Designing an antibody against Kluyveromyces KLLA0E24663p

How does an antibody grip a surface that is part oily and part polar? This site on KLLA0E24663p, a protein from Kluyveromyces, sets hydrophobic side chains from a helix and neighbouring strands beside charged residues and exposed backbone. A binder has to cover the oily part while offering partners to any polar groups it takes out of water.

The target sequence: MGNTKDLNQLRRKLPTVKTFSHDKIKTTIYVKSSSPYISVVKRTNRFLSNLHRRKSEYITLLGMGKAVFKTLSVAAHFNTMGDYKVDILTKTLDVLDEVFADDGKDEDGNEVSTEDRETELTKRTLSGVEVRISPV

The starting antibody Fv, with its heavy and light variable domains: VH: QVQLVQSGAEVKKPGASVKVSCKASGYTLTSHWLSWVRQAPGQGLEWMGVILTGNLMLYAQKLQGRVTMTTDTSTSTAYMELRSLRSDDTAVYYCARYDDKRLDVWGQGTTVTVSS VL: DIQMTQSPSSLSASVGDRVTITCRASEDIDKELSWYQQKPGKAPKLLIYAADNLQTGVPSRFSGSGSGTDFTLTISSLQPEDFATYYCQQLVSLITFGQGTKLEIK

Co-folded model of the target and the binder:
């Protein structure tokens, strides 16, 4: 019951966010929950060092769901350095989940392979934080 | 013997502001994040926001624009100010220390009553 | 935001009973869940953190379990001083508390 229901519920999460412009892409870090803290810090430093080449006055970290506290920890790091202005806002984002729309069995009761399963899109909201970092 | 001691009860009218203090002892106030949590009569707990290290604040979206959280390191005291009070802001307000993914130490609570 | 749903909303039990309270998260929070006890007129008190770790000074009759979306707080042998409301809390995406479970002792 529970195991089949869990497998039948979610195939994958799909982003619903609008396409970013080139400068937005180069100034925005989408923090993954799986990324090591130090990797995010290093990437943030690289984005900050290149910021003068972009039209944006700040870089952005987006931390959604499981990535929130890592993102806040990175924000606190840069804020305590004294070289940066850091702003944080709560943010919500619509997420599309591709979920299975069948019971995972064919007409004979045999299991259907994942690629042959029927799917549908469902929408939910995901909470998170947006961090903006700029030179002082 | 980490302790958070809050200021006393307040009675306010709608439209006023309230500023609740939270004095830390037994640790360095700025070494930990500090959350504010409130509880309306007969209701559950509601997170209001957090003061991060380096005096960086994040507020619950519902309260953005009405709340300001600050610290005074010389007195080891954190503050939460809620403006434009409404009757549904009547609650007990708590400060709570964030430590290693938990709210491990809580203040005793400050009752704020908003009535006309 | 991550919604936390507790069950039951209230229950009554006798001293010595084994009591189980559940908490369901609206999405996977791994083991990032805490349990709190609150007695009338008092601040909440941390019991369990990271789903199954007992906070220092909390009696061993309290235990937690679970991972993902379903979590359980267990009191193995209920004592009279366990009359309280119990809250679960996630710390994955901001902070969200469950609505509480009121435990009444006969």
């Amino acid at each position: 019951m529970g195991n089949t229901k869990d497998l039948n519920q979610l195939r994958r999460k799909l982003p619903t966010v609008k396409t970013f412009s080139h400068d937005k892409i180069k100034t925005t870090i989408y923090v993954k929950s799986s990324s090591p803290y130090i990797s995010v810090v290093k990437r943030t430093n690289r984005f900050l060092s290149n910021l003068h080449r972009r039209k944006s006055e700040y870089i952005t970290l987006l931390g959604m769901g499981k990535a929130v506290f890592k993102t806040l920890s990175v924000a606190a790091h840069f804020n305590t350095m004294g070289d940066y202005k850091v702003d944080i806002l709560t943010k919500t984002l619509d997420v599309l989940d591709e979920v299975f729309a069948d019971d995972g069995k064919d007409e004979d009761g045999n299991e259907v392979s994942t690629e042959d399963r029927e799917t549908e899109l469902t929408k939910r909201t995901l909470s998170g934080v947006e961090v903006r970092i700029s030179p002082v | 013997q980490v302790q958070l001691v809050q200021s006393g009860a307040e009675v306010k009218k709608p439209g006023a502001s309230v500023k609740v203090s939270c004095k830390a002892s037994g640790y360095t106030l700025t070494s930990h994040w500090l959350s504010w949590v409130r509880q309306a009569p007969g209701q559950g707990l509601e997170w209001m926001g957090v003061i991060l290290t380096g005096n960086l604040m994040l507020y619950a979206q519902k309260l953005q624009g009405r709340v300001t959280m600050t610290t005074d390191t010389s007195t080891s005291t954190a503050y939460m100010e809620l403006r434009s009070l409404r009757s549904d802001d009547t609650a007990v307000y708590y400060c709570a220390r964030y430590d290693d993914k938990r709210l491990d130490v809580w203040g005793q609570g400050t009752t704020v009553t908003v009535s006309s | 935001d991550i919604q936390m749903t507790q069950s039951p909303s209230s229950l009554s039990a006798s001293v010595g009973d084994r009591v189980t309270i559940t908490c369901r998260a609206s999405e996977d929070i791994d083991k990032e869940l805490s349990w709190y006890q609150q007695k009338p007129g008092k601040a909440p008190k941390l019991l369990i953190y990271a789903a199954d770790n007992l906070q220092t000074g909390v009696p061993s009759r309290f235990s937690g379990s679970g991972s993902g979306t379903d979590f359980t707080l267990t009191i193995s042998s209920l004592q009279p001083e366990d009359f309280a409301t119990y809250y679960c809390q996630q710390l994955v995406s901001l902070i969200t508390f469950g609505q509480g479970t009121k435990l009444e002792i006969k």

All the structures and binding effects described here come from computational prediction, and none was measured in a laboratory. Antibody residues carry H: for the heavy chain or L: for the light, numbered sequentially along each, while target residues have no prefix. Each round makes swaps in the template, the best design so far.

In the starting model, H:Trp33 lies against Phe69, Leu72 and Ser73 of the target helix. CDR-H2 spans helix and strands, while L:Asp28 and L:Asp30 form salt bridges with Lys66 in a target loop.

1. Which way does binding move with proline in place of H:Leu56, glutamine in place of L:Ser93 and alanine in place of L:Leu94? Sharply downward, the prediction says, so the template stays. H:Leu56 in CDR-H2 covers Ala75, Asn79, Val86 and Ile88. In CDR-L3, L:Ser93 hydrogen bonds to the Ser127 backbone and L:Leu94 brushes the surface. The variant cannot be placed reliably, so lost hydrophobic cover and strain from proline are only possible causes.

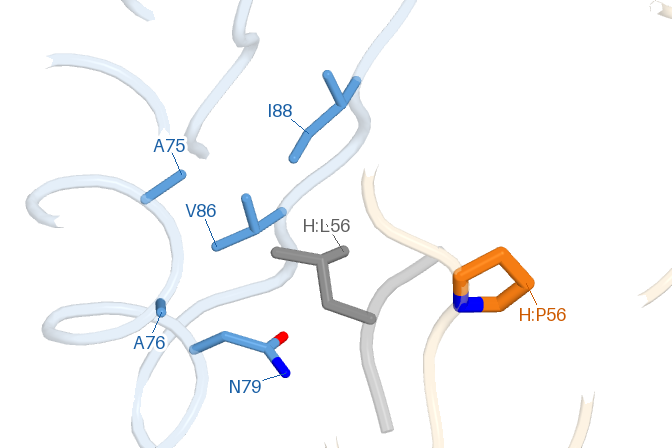
Proline in place of H:Leu56, overlaid on the earlier pose, with the old side chain gray, the new one orange and target residues Ala75, Ala76, Asn79, Val86 and Ile88 blue. The close-ups each come from a single predicted structure, whose polar contacts are dashed; the text follows the consensus of the predictions, so the two can differ.

2. Is a variant with valine in place of H:Thr53, isoleucine in place of H:Leu58 and threonine in place of L:Leu94 worth making? No, it is predicted to bind far worse and is dropped. H:Leu58 bridges helix and strands through Leu72, Ile88, Thr90 and Val129, whereas the other two residues only graze the target. All three replacements branch next to the backbone, which might distort the loops, but no dependable pose emerges to check this.

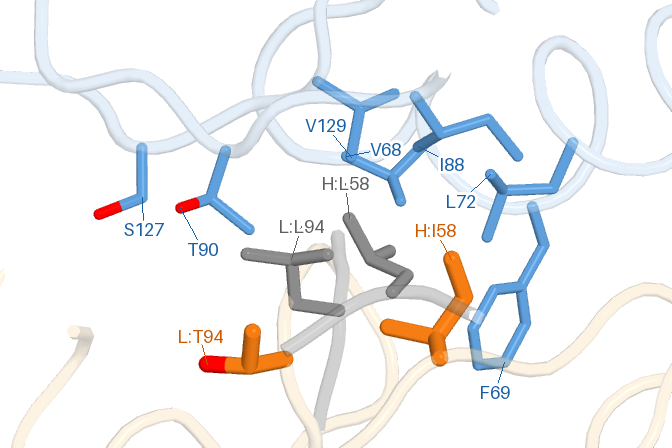
Isoleucine in place of H:Leu58 and threonine in place of L:Leu94, with target residues including Phe69, Leu72, Ile88 and Thr90.

3. Does proline in place of L:Ile95 bind better or worse than the template? Better, by prediction, and it becomes the new template. The isoleucine hardly reaches Phe69, and the proline makes no consistent contact at this stage. Elsewhere, H:Lys101 settles against Phe69 and L:Ser93 loses its bond to Ser127. Because proline restricts the backbone, the benefit may come from shaping CDR-L3.

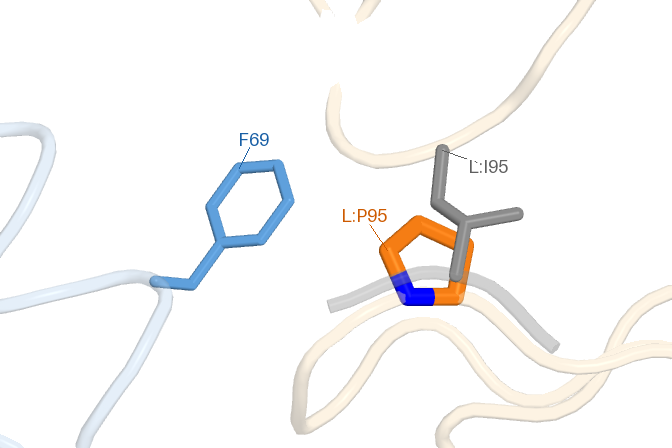
Proline in place of L:Ile95, with target Phe69.

4. Weaker or stronger with tryptophan in place of H:Lys101 and alanine in place of L:Ser93? Weaker in the model, so neither is kept. Tryptophan in CDR-H3 meets Phe69, as lysine does. Alanine still touches Gly65 but has no hydroxyl for the hydrogen bond that serine now makes to that residue's backbone. The salt bridge from L:Asp30 to Lys66 also goes. These polar losses could explain the decline, though neither swap is tested alone.

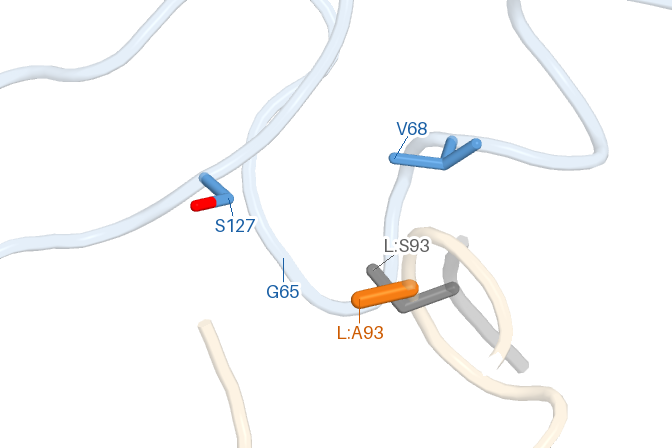
Alanine in place of L:Ser93, with target Gly65, Val68 and Ser127.

5. Tighter or looser after glutamate in place of H:Leu58, asparagine in place of H:Tyr98 and asparagine in place of L:Ser93? Much looser, as computed, and the template stands. The original residues meet the patch around Leu72 and Ile88, the Phe69 ring and Gly65, respectively. The variant's position is uncertain, but putting a charge on an oily patch and removing an aromatic partner from Phe69 are both plausible costs.

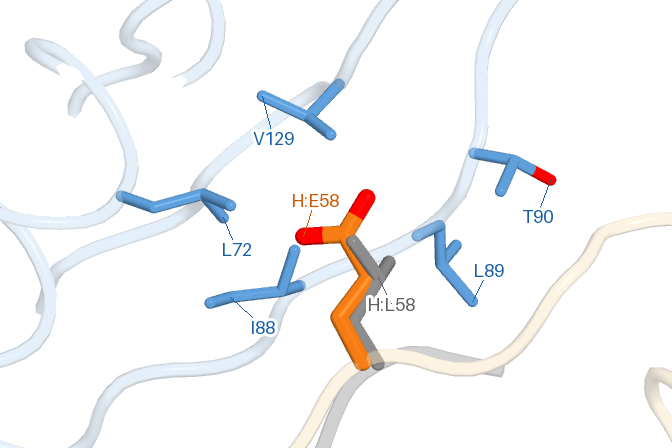
Glutamate in place of H:Leu58, overlaid on the earlier pose, with target Leu72, Ile88, Leu89, Thr90 and Val129.

6. What's the verdict on arginine in place of H:Lys101 and aspartate in place of L:Val92? Favourable: predicted binding improves, and both join the template. Valine merely rests against Lys66, while aspartate keeps that contact and adds a salt bridge, although L:Asp28 gives up its own. Arginine stays on Phe69, and L:Leu94 now presses against Ser127. The new charge pair may help, as may arginine's flat, charged head beside an aromatic ring.

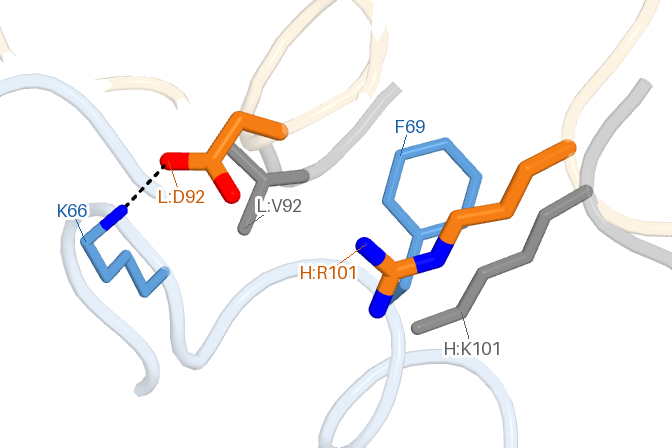
Aspartate in place of L:Val92 and arginine in place of H:Lys101, with target Lys66 and Phe69.

7. In which direction do tyrosine in place of H:Arg101 and tryptophan in place of L:Leu91 take binding? Steeply down in the prediction, so both are discarded. Arginine and leucine each lie against Phe69, and the variant finds no trustworthy pose. Aromatic rings often pair well with phenylalanine, but these two may crowd it, or the arginine may be missed.

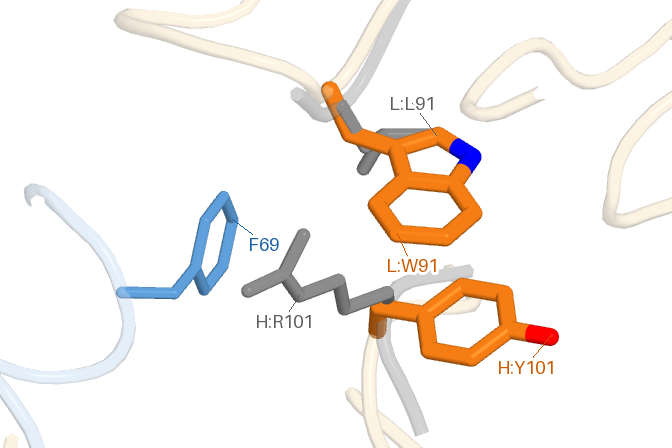
Tyrosine in place of H:Arg101 and tryptophan in place of L:Leu91, overlaid on the earlier pose, with target Phe69.

8. For tighter binding, is it worth synthesizing alanine in place of H:Met57 with valine in place of H:Leu58? Likely yes: modelled binding improves, and both carry forward. Either residue at H:57 only skims Ile88. The shorter valine keeps Leu72 and Ile88 but lets go of Leu89, Thr90 and Val129. Meanwhile the H:Tyr59 backbone hydrogen bonds to Thr90, and framework residues H:Gln61 and H:Gln64 reach Thr90 and Leu89, though L:Leu91 eases off Phe69. Smaller side chains may let this stretch approach the target strand.

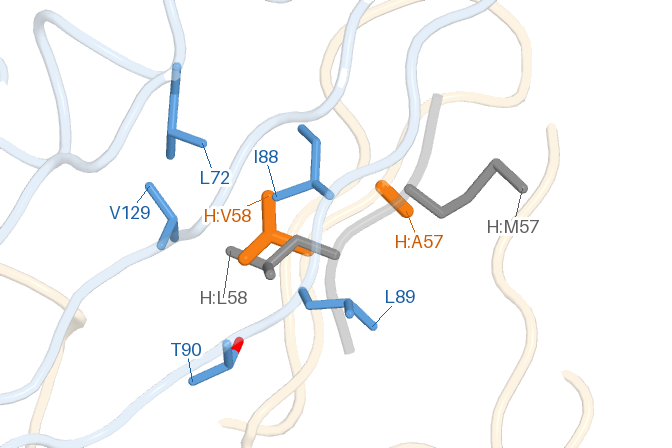
Valine in place of H:Leu58 and alanine in place of H:Met57, with target Leu72, Ile88, Leu89, Thr90 and Val129.

9. Would phenylalanine in place of H:Leu52 and glutamate in place of L:Asp92 bind better or worse? Worse, the model suggests, leaving the template unchanged. Phenylalanine touches Leu72 just as leucine does. Glutamate lies against Lys66 without forming aspartate's salt bridge. The backbone bond from L:Asp28 to Lys66 also disappears, along with contacts from L:Leu94 to Ser127 and L:Pro95 to Phe69. An acid's length may matter as well as its charge, though the phenylalanine could share the blame.

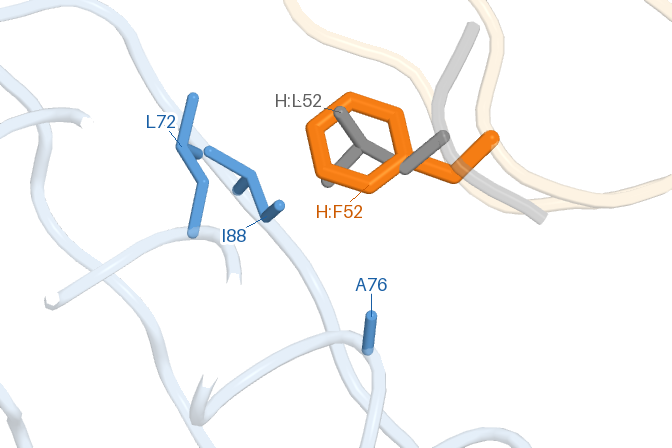
Phenylalanine in place of H:Leu52, with target Leu72, Ala76 and Ile88.

10. Is the binder weaker or stronger with isoleucine in place of H:Leu29, serine in place of H:Gly54 and phenylalanine in place of H:Tyr98? Stronger by computation, and all three enter the template. Neither H:29 in CDR-H1 nor H:54 holds a stable contact before or after, and H:98 stays on Phe69 without its hydroxyl. H:Thr53 now touches Asn79 and H:Asn55 hydrogen bonds to it, while L:Glu27 loses a salt bridge to Arg124. The gain may therefore be indirect, through an adjusted CDR-H2.

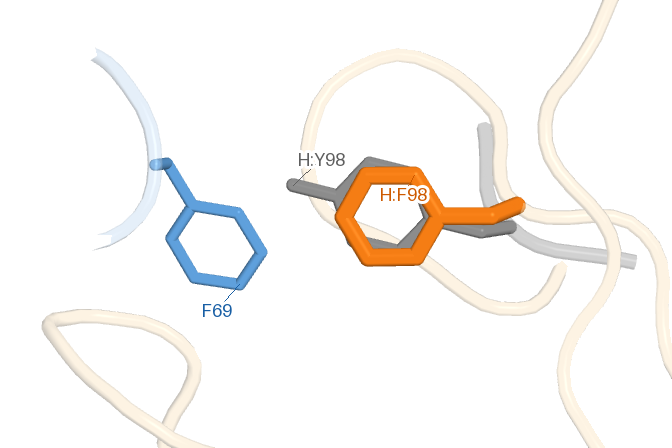
Phenylalanine in place of H:Tyr98, with target Phe69.

11. Does binding tighten or loosen with valine in place of L:Leu91 and isoleucine in place of L:Leu94? Neither, really: the prediction is about the same, and the template is retained. Valine, like leucine, only grazes Phe69. Isoleucine holds on to Val68 but not Ser127 or Gly128. Both positions seem to tolerate these modest aliphatic changes.

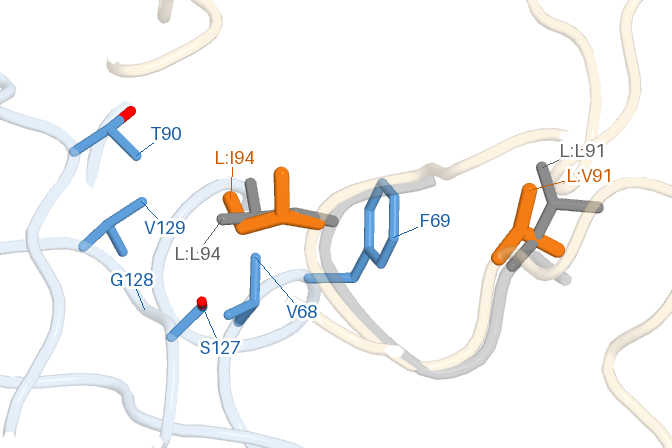
Isoleucine in place of L:Leu94 and valine in place of L:Leu91, with target residues including Val68, Phe69, Ser127 and Gly128.

12. What's the call on isoleucine in place of H:Leu52, leucine in place of L:Ser93 and arginine in place of L:Leu94? Unfavourable, with far weaker predicted binding, so none is kept. Isoleucine retains Leu72 and adds Ala76. Leucine abandons serine's bond to Gly65 for contacts with Val68, Thr90 and Val129, and arginine leaves the Val68, Ser127 and Gly128 patch for Thr90. H:Tyr59 and H:Gln61 lose their hold on the strand at Thr90 and Thr92, suggesting that the bulkier CDR-L3 displaces them.

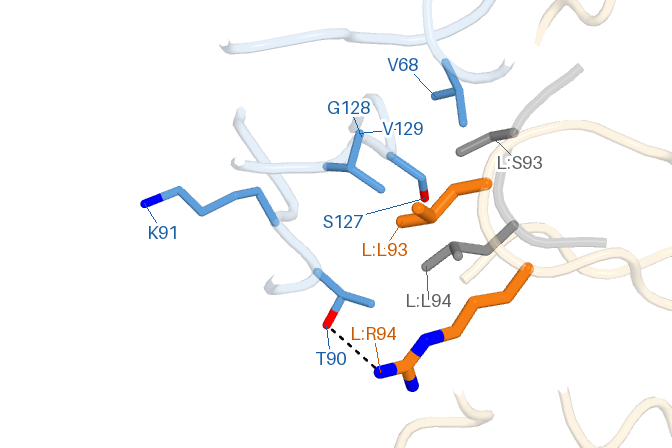
Leucine in place of L:Ser93 and arginine in place of L:Leu94, with the old binder overlaid on the new pose near target Val68, Thr90, Ser127 and Val129.

13. Does binding go up or down with leucine in place of H:Arg101? Far down, according to the model, so arginine stays. Arginine lies against Phe69, whereas leucine contacts Tyr37 instead. This lone swap shows that hydrophobicity is not enough here. Lysine and tryptophan both reach Phe69 too, so reach probably matters, perhaps helped by a positive charge near the ring.

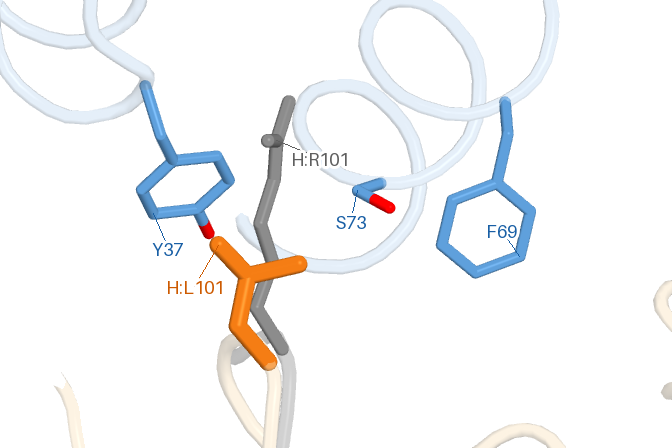
Leucine in place of H:Arg101, with the old binder overlaid on the new pose near target Tyr37, Phe69 and Ser73.

14. Are threonine in place of L:Leu91 and proline in place of L:Asp92 worth ordering? No, binding is expected to worsen, and the template holds. L:91 remains at the fringe of Phe69. Proline touches Lys66 and gains a backbone hydrogen bond with Phe69, but both L:92 and L:Asp30 lose their salt bridges to Lys66. H:Gln64 also slips off Leu89, and L:Leu94 off Ser127. Leaving the lysine without its acids is a likely cost.

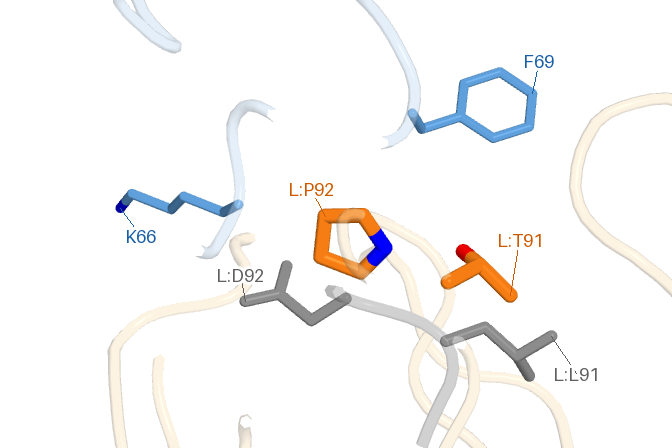
Proline in place of L:Asp92 and threonine in place of L:Leu91, with target Lys66 and Phe69.

The best design is the template from round 10, which has a confidently modelled interface and is predicted to bind far better than the start. Its new residues are H:Ile29, H:Ser54, H:Ala57, H:Val58, H:Phe98, H:Arg101, L:Asp92 and L:Pro95.

Its sequence: VH: QVQLVQSGAEVKKPGASVKVSCKASGYTITSHWLSWVRQAPGQGLEWMGVILTSNLAVYAQKLQGRVTMTTDTSTSTAYMELRSLRSDDTAVYYCARFDDRRLDVWGQGTTVTVSS VL: DIQMTQSPSSLSASVGDRVTITCRASEDIDKELSWYQQKPGKAPKLLIYAADNLQTGVPSRFSGSGSGTDFTLTISSLQPEDFATYYCQQLDSLPTFGQGTKLEIK

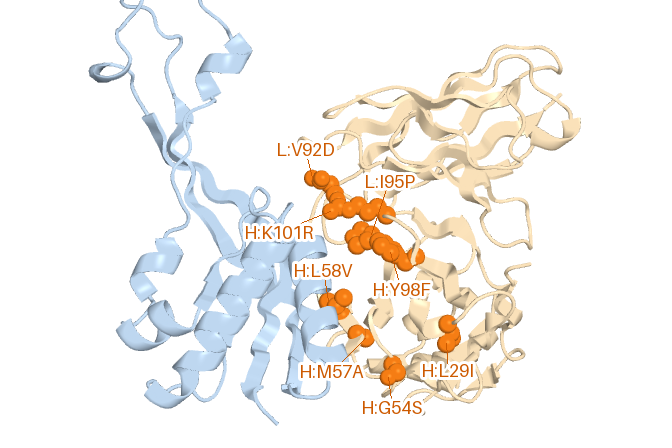
The whole final complex, with the target pale blue, the binder pale orange and side chains that differ from the start as orange spheres.

So what does this target want? The predictions favour surrounding Phe69 with aromatic rings at H:33 and H:98, arginine at H:101 and proline at L:95. Along Leu72 and Ile88, they favour aliphatic side chains: leucines at H:52 and H:56, and a compact valine at H:58 next to alanine at H:57. L:94 suits leucine or isoleucine against Val68.

Around that core, the preferred partners are polar. Aspartates at L:30 and L:92 pair with Lys66, a small serine at L:93 bonds to the Gly65 backbone, and H:Thr53 and H:Asn55 meet Asn79. The H:Tyr59 backbone and glutamines at H:61 and H:64 hold the strand around Thr90.

The clearest thing to avoid is leucine at H:101. Other warnings come from combined swaps and are less certain: proline or charge on the oily face of CDR-H2, extra bulky rings around Phe69, larger residues at L:93 and L:94, and changes that leave Lys66 short of acidic partners.